The nanobody covered a mixed surface on its target, a lipoprotein from Planctomycetia: β-strands offering greasy side chains among polar ones, bordered by a loop that carried acidic residues and an exposed phenylalanine. Everything said here about structure or binding was computed, and nothing was tested at the bench.

Target sequence: MKVRRIVRSSWAVALVAAAWGAAGCGDAAPSPTDPAASRVHLAAALDAWKAGGAQADLSAKSPPVQVLDRDWQKGTKVTDYRIEGEGQPLGAGVQWPVELTLVNEKGKSAKKRVVYVVNDGDVVSIARQDVDF
Starting nanobody sequence: QVQLVESGGGLVRTGGSLRLSCAASGSGSFLLGAKWYRQAPGLQREWIATIKFSGKIEYASSVEGRFTGSRENEETVYLYLNNLEPEDTAVYYCEVLILLGFRRYWGQGTQVTVSS

Folding the sequences together gives this model.
């Protein structure tokens, strides 16, 4: 059986429905994250870490917040942080350089410069640039 | 919903080269990282390269020096396959980690066939 739909203008509907229904009318391109809002989200997440919270606790927020940071995942404590600059838009996210003051399991304090990328959608997603996949 | 498409495969002679592409599209398409795999008929899927968010790229020893990964932008990565041999014949897959929701996606695969 030949696929008549490919040839005809329903066809336009079939091609259009697949493309248009998904891409054209209801779905806008991903909106860029606002740098000011992204900074607020990042600061709130880092404050929660500083207060001794777990990354998993943030998923209960509204909107939910998800973080990928291996130091936090391993239970490393942060005692201070400094979010630097004005945020650099990058695709749908915003990059933020941050200086962390971390305390390891031996109680030794060290400063570490990292970069976070923040996306502000139906879920706030915060990933550290050195996260391994 | 994110869609992931591999492309760039094909038929090439021994010693030839190809560029594979792995592109994410849809709402929230921001790659935190990507991995390239390949699977020859009847064999297990083999990891061949990891492109990290940092830009660091790691290779399996079987392809190091011949294959080169790269990040084109936040939605697209490449794998350059050089000095291809018949043993490189396989379906090549990418797996990506997407920033929004930290979701993982696999592409459908792209066939690479290397002839003598």
């Amino acid at each position: 059986m030949k696929v008549r739909r490919i040839v005809r203008s329903s066809w336009a509907v079939a091609l259009v429905a697949a493309a248009w229904g998904a891409a054209g009318c209801g779905d806008a391109a991903p909106s860029p994250t606002d740098p000011a809002a992204s900074r607020v989200h990042l600061a709130a997440a880092l404050d929660a870490w500083k207060a001794g919270g777990a990354q998993a606790d943030l998923s209960a927020k509204s909107p939910p917040v998800q973080v990928l940071d291996r130091d936090w995942q391993k239970g490393t404590k942060v005692t201070d942080y400094r979010i630097e600059g004005e945020g650099q838009p990058l695709g749908a996210g915003v990059q933020w350089p941050v200086e962390l003051t971390l305390v390891n399991e031996k109680g030794k304090s060290a400063k570490k410069r990292v970069v976070y990328v923040v996306n502000d959608g139906d879920v706030v997603s915060i990933a550290r640039q050195d996260v391994d996949f | 919903q994110v869609q992931l498409v591999e492309s760039g495969g094909g038929l090439v002679r021994t010693g030839g080269s190809l560029r594979l592409s792995c592109a994410a599209s849809g709402s929230g398409s921001f790659l935190l990282g990507a991995k390239w795999y390949r699977q020859a008929p009847g064999l297990q899927r083999e990891w061949i390269a990891t492109i990290k968010f940092s830009g660091k790229i790691e290779y399996a020893s079987s392809v190091e020096g011949r294959f080169t990964g790269s990040r084109e932008n936040e939605e697209t990565v490449y794998l350059y396959l050089n000095n291809l041999e018949p043993e490189d014949t396989a379906v090549y897959y990418c797996e990506v980690l997407i920033l929004l929701g930290f979701r993982r996606y696999w592409g459908q695969g792209t066939q690479v066939t290397v002839s003598s």

Residues were numbered sequentially along each chain, not by an antibody scheme. In the starting model, the binder's third CDR loop did much of the work. Its Phe102 lay against target residues Gln66, Val67, Leu68, Ser125 and Ile126, while Leu99 sat on Val117, Asn119 and Ser125. The backbones of Leu99 and Gly101 also hydrogen-bonded to Ser125. From the first CDR, Phe30 met Leu90 and Val117, Leu32 met Ala127, and Lys35 reached Phe133. From the second, Lys52 formed a salt bridge with Asp132, beside Phe53 and Ser54.

The first candidate carried p.Leu97Val in the third CDR. The binder's Leu97 had rested against the target's Phe133. The mutation was computed to be neutral, leaving predicted binding about where it was, so the starting design was kept. Val97 still met Phe133, although the binder's Glu95 and Arg104 lost their contacts with that residue and Lys52 now packed against Asp132. Valine is smaller than leucine but also hydrophobic, which probably explains why the exchange was tolerated.

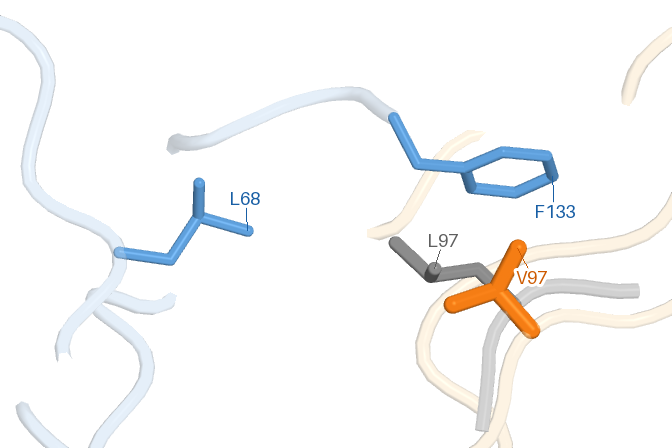
Close-up of p.Leu97Val near target residues Leu68 and Phe133, with the old side chain in gray, the new one in orange and the target's residues in blue. Each close-up shows one of several predicted models, with close polar atoms joined by dashes; a bond that most other predictions lack is treated as absent in the text.

The mutation p.Phe53Tyr fell in the second CDR, where the binder's Phe53 had packed on the target's Val117, Arg128, Gln129 and Val131. This candidate was a better predicted binder than the starting design and became the best design so far. Tyr53 kept its packing on Val117 and Gln129, gave up Arg128 and Val131, and gained a hydrogen bond to Gln95. Tyrosine keeps the aromatic ring and adds a polar hydroxyl, which likely suited a patch where glutamines flank a valine.

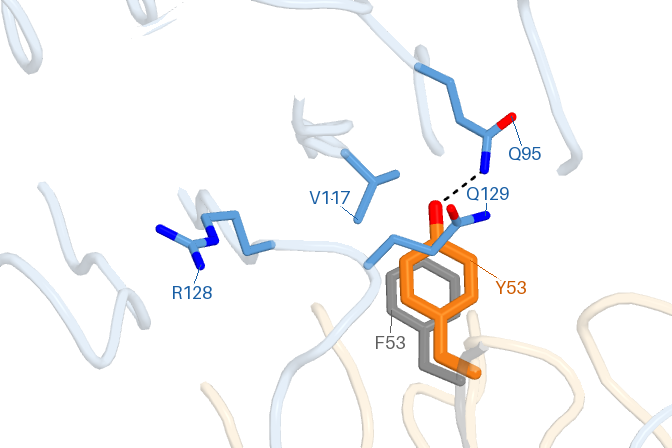
Close-up of p.Phe53Tyr with target residues Gln95, Val117, Arg128 and Gln129.

Next came a pair, p.Gly33Thr + p.Lys56Ser. Gly33, in the first CDR, had only grazed the target's Phe133, and Lys56, in the second, had no lasting contact with the target. Together the mutations were expected to give a weaker binder, and the best design so far stayed in place. Thr33 packed on Phe133 and its side chain hydrogen-bonded to the backbone of Val131, while Ser56 still touched nothing steadily. The binder also shifted on the surface, and Lys52 packed on Asp132. The extra contacts do not explain the loss; added bulk at the glycine may have contributed to the shift, but the pair cannot be separated.

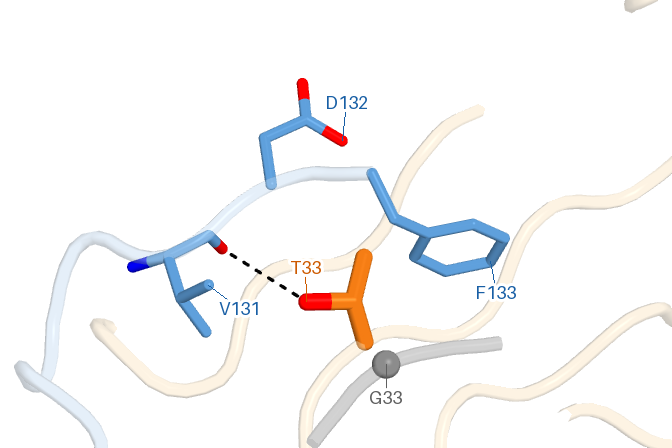
Close-up of p.Gly33Thr with target residues Val131, Asp132 and Phe133.

Another candidate had p.Leu100Ala, again in the third CDR. The binder's Leu100 had packed on the target's Asn119. This mutation was computed to be favorable, and the candidate became the best design so far. Ala100 made only slight contact with Asn119 and Ser125, so the gain did not come from more contact at this position. One possible reason is that a large greasy side chain was poorly matched to a polar asparagine, and a smaller one avoided that mismatch.

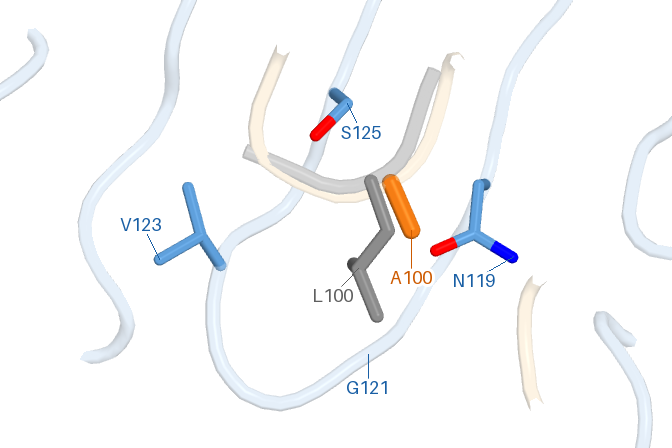
Close-up of p.Leu100Ala with target residues Asn119, Gly121, Val123 and Ser125.

The double mutation p.Leu99Asp + p.Phe102Gly changed two contact residues of the third CDR. Leu99 had packed on the target's Val117, Asn119 and Ser125, with its backbone bonded to Ser125. Phe102 had covered Gln66, Val67, Leu68, Ser125, Ile126 and, by this stage, Ala127. The modelled interaction became far weaker, and the candidate was set aside. The binder could no longer be placed reliably, so its new contacts could not be read. Swapping one greasy side chain for a negative charge and removing another altogether probably stripped away hydrophobic contact, though this pair alone did not show which change mattered more.

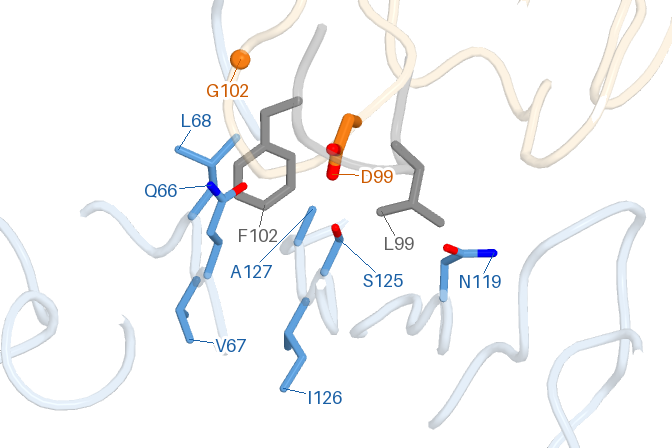
Close-up of p.Leu99Asp + p.Phe102Gly with target residues Gln66, Val67, Leu68, Asn119, Ser125, Ile126 and Ala127.

With p.Phe102Gln, the same phenylalanine was changed alone, putting its contacts with Gln66, Val67, Leu68, Ser125, Ile126 and Ala127 at stake. This candidate was a much poorer predicted binder, and the best design so far did not change. Once more the model offered no dependable placement from which to read contacts for Gln102. Glutamine is polar and lacks an aromatic ring, so it was likely a poor substitute on the greasy part of this patch.

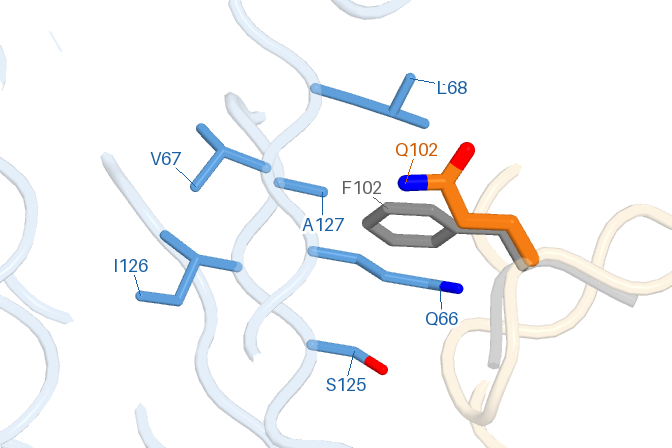
Close-up of p.Phe102Gln with target residues Gln66, Val67, Leu68, Ser125, Ile126 and Ala127.

In the first CDR, p.Phe30Ile replaced an aromatic residue that had packed on the target's Leu90 and Val117. The candidate was expected to be a weaker binder and was not carried forward. Ile30 kept Leu90 but lost Val117. Elsewhere, Tyr53 lost its hydrogen bond to Gln95 and Ser54 lost its contacts with Gln129, while the backbone of Gly28 gained a bond to that of Ala92. Isoleucine is hydrophobic but smaller and not aromatic, so it probably could not span both target residues as phenylalanine had.

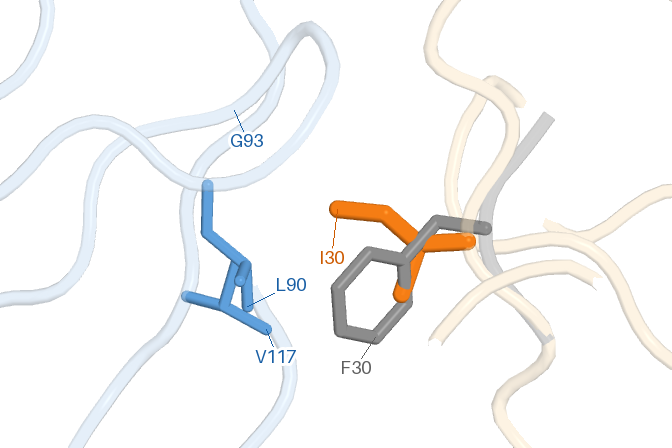
Close-up of p.Phe30Ile with target residues Leu90, Gly93 and Val117.

A further pair was p.Gly33Ile + p.Phe102Tyr. Gly33 had only brushed the target's Phe133, whereas Phe102 had filled the patch from Gln66 to Leu68 and from Ser125 to Ala127. Together they were computed to be strongly unfavorable, and the best design so far was retained. The binder took up a different pose, with Ile33 against Phe133 and Tyr102 packed on Gln95 and Phe133 and hydrogen-bonded to Gln95. Tyrosine's added polarity may have disfavored the original greasy site, but isoleucine could have played a part too.

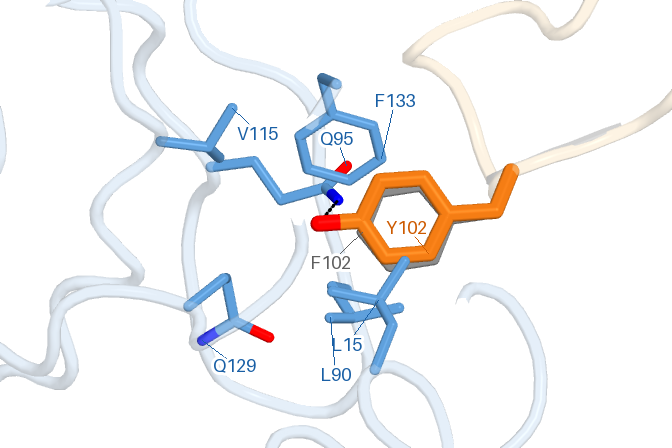
Close-up of p.Phe102Tyr, from the candidate that also carried p.Gly33Ile, with target residues Leu15, Leu90, Gln95, Val115, Gln129 and Phe133.

Position 53 was revisited with p.Tyr53His. The binder's Tyr53 had been hydrogen-bonded to the target's Gln95 and packed on Gln95, Val117 and Gln129. The modelled interaction got weaker, so Tyr53 remained. His53 packed on and hydrogen-bonded to Gln129 alone, losing both Gln95 and Val117. Histidine's smaller, more polar ring was probably less able to serve the polar and greasy neighbors together.

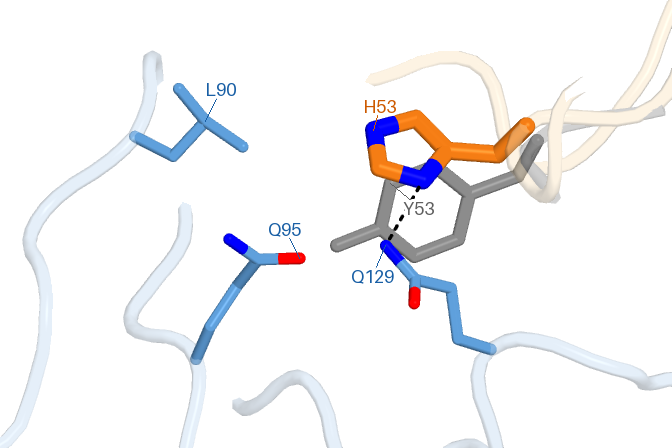
Close-up of p.Tyr53His with target residues Leu90, Gln95 and Gln129.

The mutation p.Ala34Lys was placed in the first CDR, where the binder's Ala34 had touched the target's Phe133 only lightly. It made for a far weaker predicted binder, and the candidate was dropped. Lys34 touched Phe133 no more than alanine had, but the pose shifted. Tyr53 exchanged its bond to Gln95 for a backbone bond to Asp130 and packing on Leu90, Lys52 packed on Asp130, and the backbone bond between Ser54 and Gln129 disappeared. A long, charged side chain was probably hard to accommodate where a small one had been.

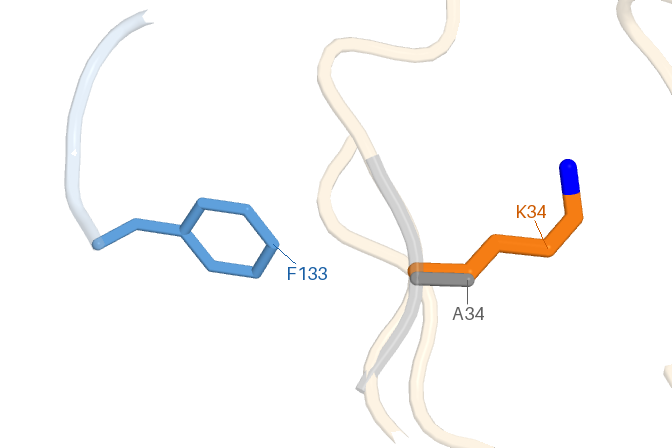
Close-up of p.Ala34Lys with target residue Phe133.

In the candidate with p.Phe102His, the residue changed was again the one resting on Gln66, Val67, Leu68, Ser125, Ile126 and Ala127. It was a poorer predicted binder, by a plain margin, and Phe102 was kept. His102 still packed on Gln66, Val67 and Leu68, and its side chain hydrogen-bonded to the backbone of Ile126, but its packing on Ser125, Ile126 and Ala127 was gone. The new bond apparently did not repay the lost contact, as might be expected of a smaller, more polar ring.

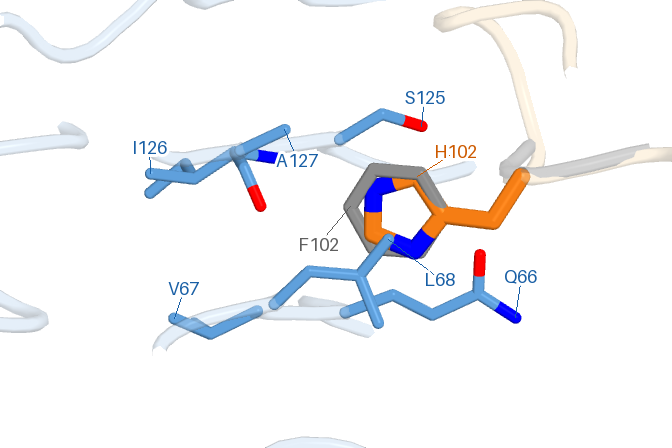
Close-up of p.Phe102His with target residues Gln66, Val67, Leu68, Ser125, Ile126 and Ala127.

Tested by itself, p.Phe102Tyr altered the same contacts with the two target strands. The candidate was expected to bind far more weakly, leaving the best design so far untouched. The pose was again different, and Tyr102 now packed on and hydrogen-bonded to Gln129. The tyrosine was therefore enough on its own to cause a large predicted loss, although the effect of Ile33 in the earlier pair remained unknown. The added hydroxyl was probably unwelcome against the greasy patch.

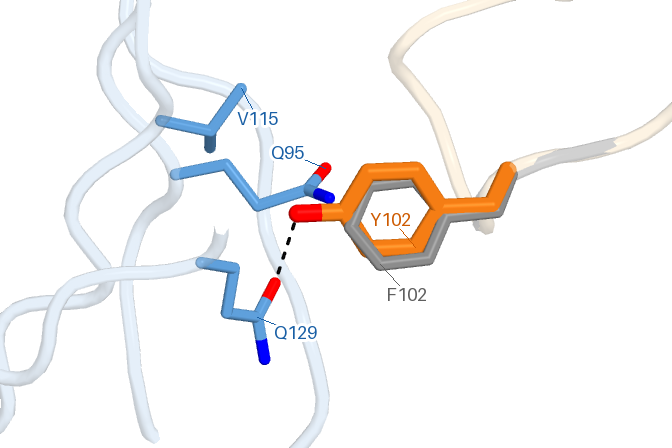
Close-up of p.Phe102Tyr with target residues Gln95, Val115 and Gln129.

With p.Leu32Trp, a first-CDR leucine that had packed on the target's Ala127 became a much larger aromatic residue. The mutation was computed to be very unfavorable and was not kept. Trp32 nevertheless touched more of the target: it packed on Val117, Ala127, Arg128 and Gln129, and its side chain hydrogen-bonded to the backbone of Val131. Lys52 packed on Asp132 and Tyr53 on Leu90, while Ser54 lost its contacts with Gln129. The contacts alone do not account for so large a drop; the sheer size of tryptophan may have disturbed the neighboring fit.

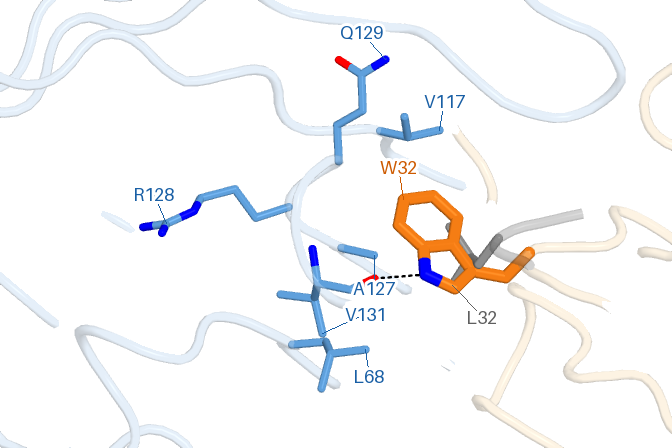
Close-up of p.Leu32Trp with target residues Leu68, Val117, Ala127, Arg128, Gln129 and Val131.

The candidate with p.Ala34Val + p.Ser54Gly joined a first-CDR change to one in the second. Ala34 had lightly touched the target's Phe133; Ser54 had packed on Gln129 and shared a backbone-to-backbone hydrogen bond with it. The pair was a better predicted binder and became the best design so far. Val34 still touched Phe133 only lightly, and Gly54 kept no more than slight contact with Gln129 and Asp130. Meanwhile, Thr50 packed on Phe133, and Lys52 gained packing and a salt bridge with Asp130. That attraction between opposite charges may have outweighed the lost bond, but the gain could not be assigned to either mutation.

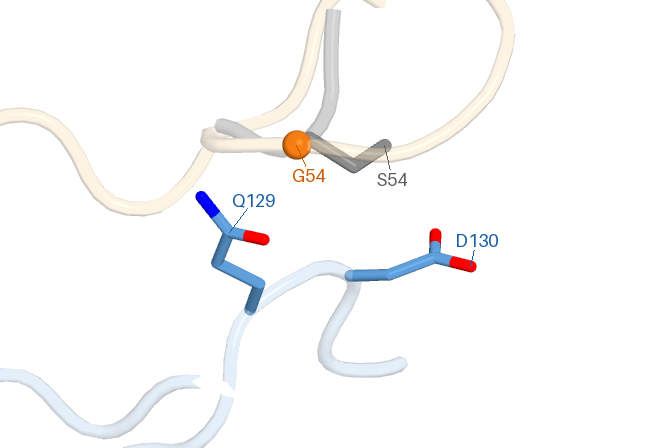
Close-up of p.Ser54Gly, from the candidate that also carried p.Ala34Val, with target residues Gln129 and Asp130.

Two lysines were replaced in p.Lys35Val + p.Lys52His. In the first CDR, Lys35 had packed on the target's Phe133 and hydrogen-bonded to its backbone. In the second, Lys52 had salt bridges to Asp130 and Asp132, packing on Asp130 and Phe133, and a side-chain bond to the backbone of Val131, despite lying near the like-charged Arg70. The modelled interaction became far weaker, and both lysines stayed. No trustworthy placement emerged, so the new contacts remained unknown. Losing positive charge beside two aspartates probably hurt, though the shares of the two positions were not separated.

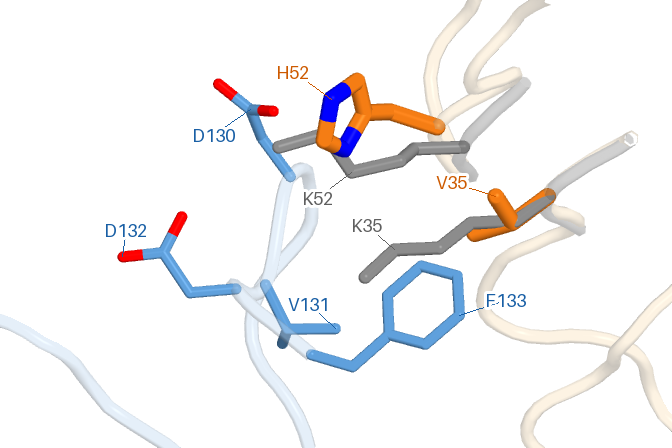
Close-up of p.Lys35Val + p.Lys52His with target residues Asp130, Val131, Asp132 and Phe133.

The best design overall was therefore the one carrying p.Ala34Val, p.Phe53Tyr, p.Ser54Gly and p.Leu100Ala. It was expected to be a far stronger binder than the starting nanobody, and its modelled interface was confident.

Final nanobody sequence: QVQLVESGGGLVRTGGSLRLSCAASGSGSFLLGVKWYRQAPGLQREWIATIKYGGKIEYASSVEGRFTGSRENEETVYLYLNNLEPEDTAVYYCEVLILAGFRRYWGQGTQVTVSS

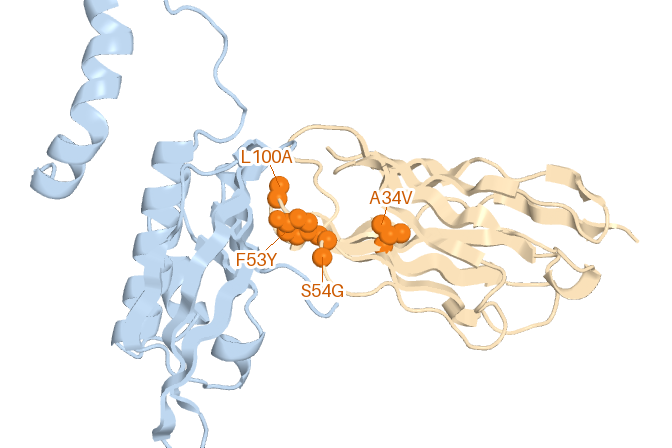
The whole final complex, with the target in pale blue, the binder in pale orange, and the side chains changed by p.Ala34Val, p.Phe53Tyr, p.Ser54Gly and p.Leu100Ala as orange spheres.

For this target, the predictions most clearly favored phenylalanine at binder position 102, against the patch formed by Gln66, Val67, Leu68, Ser125, Ile126 and Ala127. Glutamine, histidine and tyrosine each weakened predicted binding there, so added polarity was best avoided, even on an aromatic ring. Position 53 favored tyrosine, which could meet Gln95, Val117 and Gln129 together, over both phenylalanine and histidine. Position 30 favored phenylalanine over isoleucine, beside Leu90 and Val117.

Size mattered as well. Leucine was preferred to tryptophan at position 32, and alanine to leucine at position 100, whereas position 97 accepted either leucine or valine against Phe133. At position 34, lysine was strongly disfavored; valine was accepted alongside Gly54, but their separate effects stayed unresolved.

Near Asp130 and Asp132, the predictions supported keeping Lys35 and Lys52 as a pair, without showing how much each contributed. Leu99 also looked worth keeping for its contacts with Val117, Asn119 and Ser125, though it was tested only together with a change at Phe102. Substitutions at Gly33 appeared only in weaker pairs, so caution there was reasonable, but not proven necessary.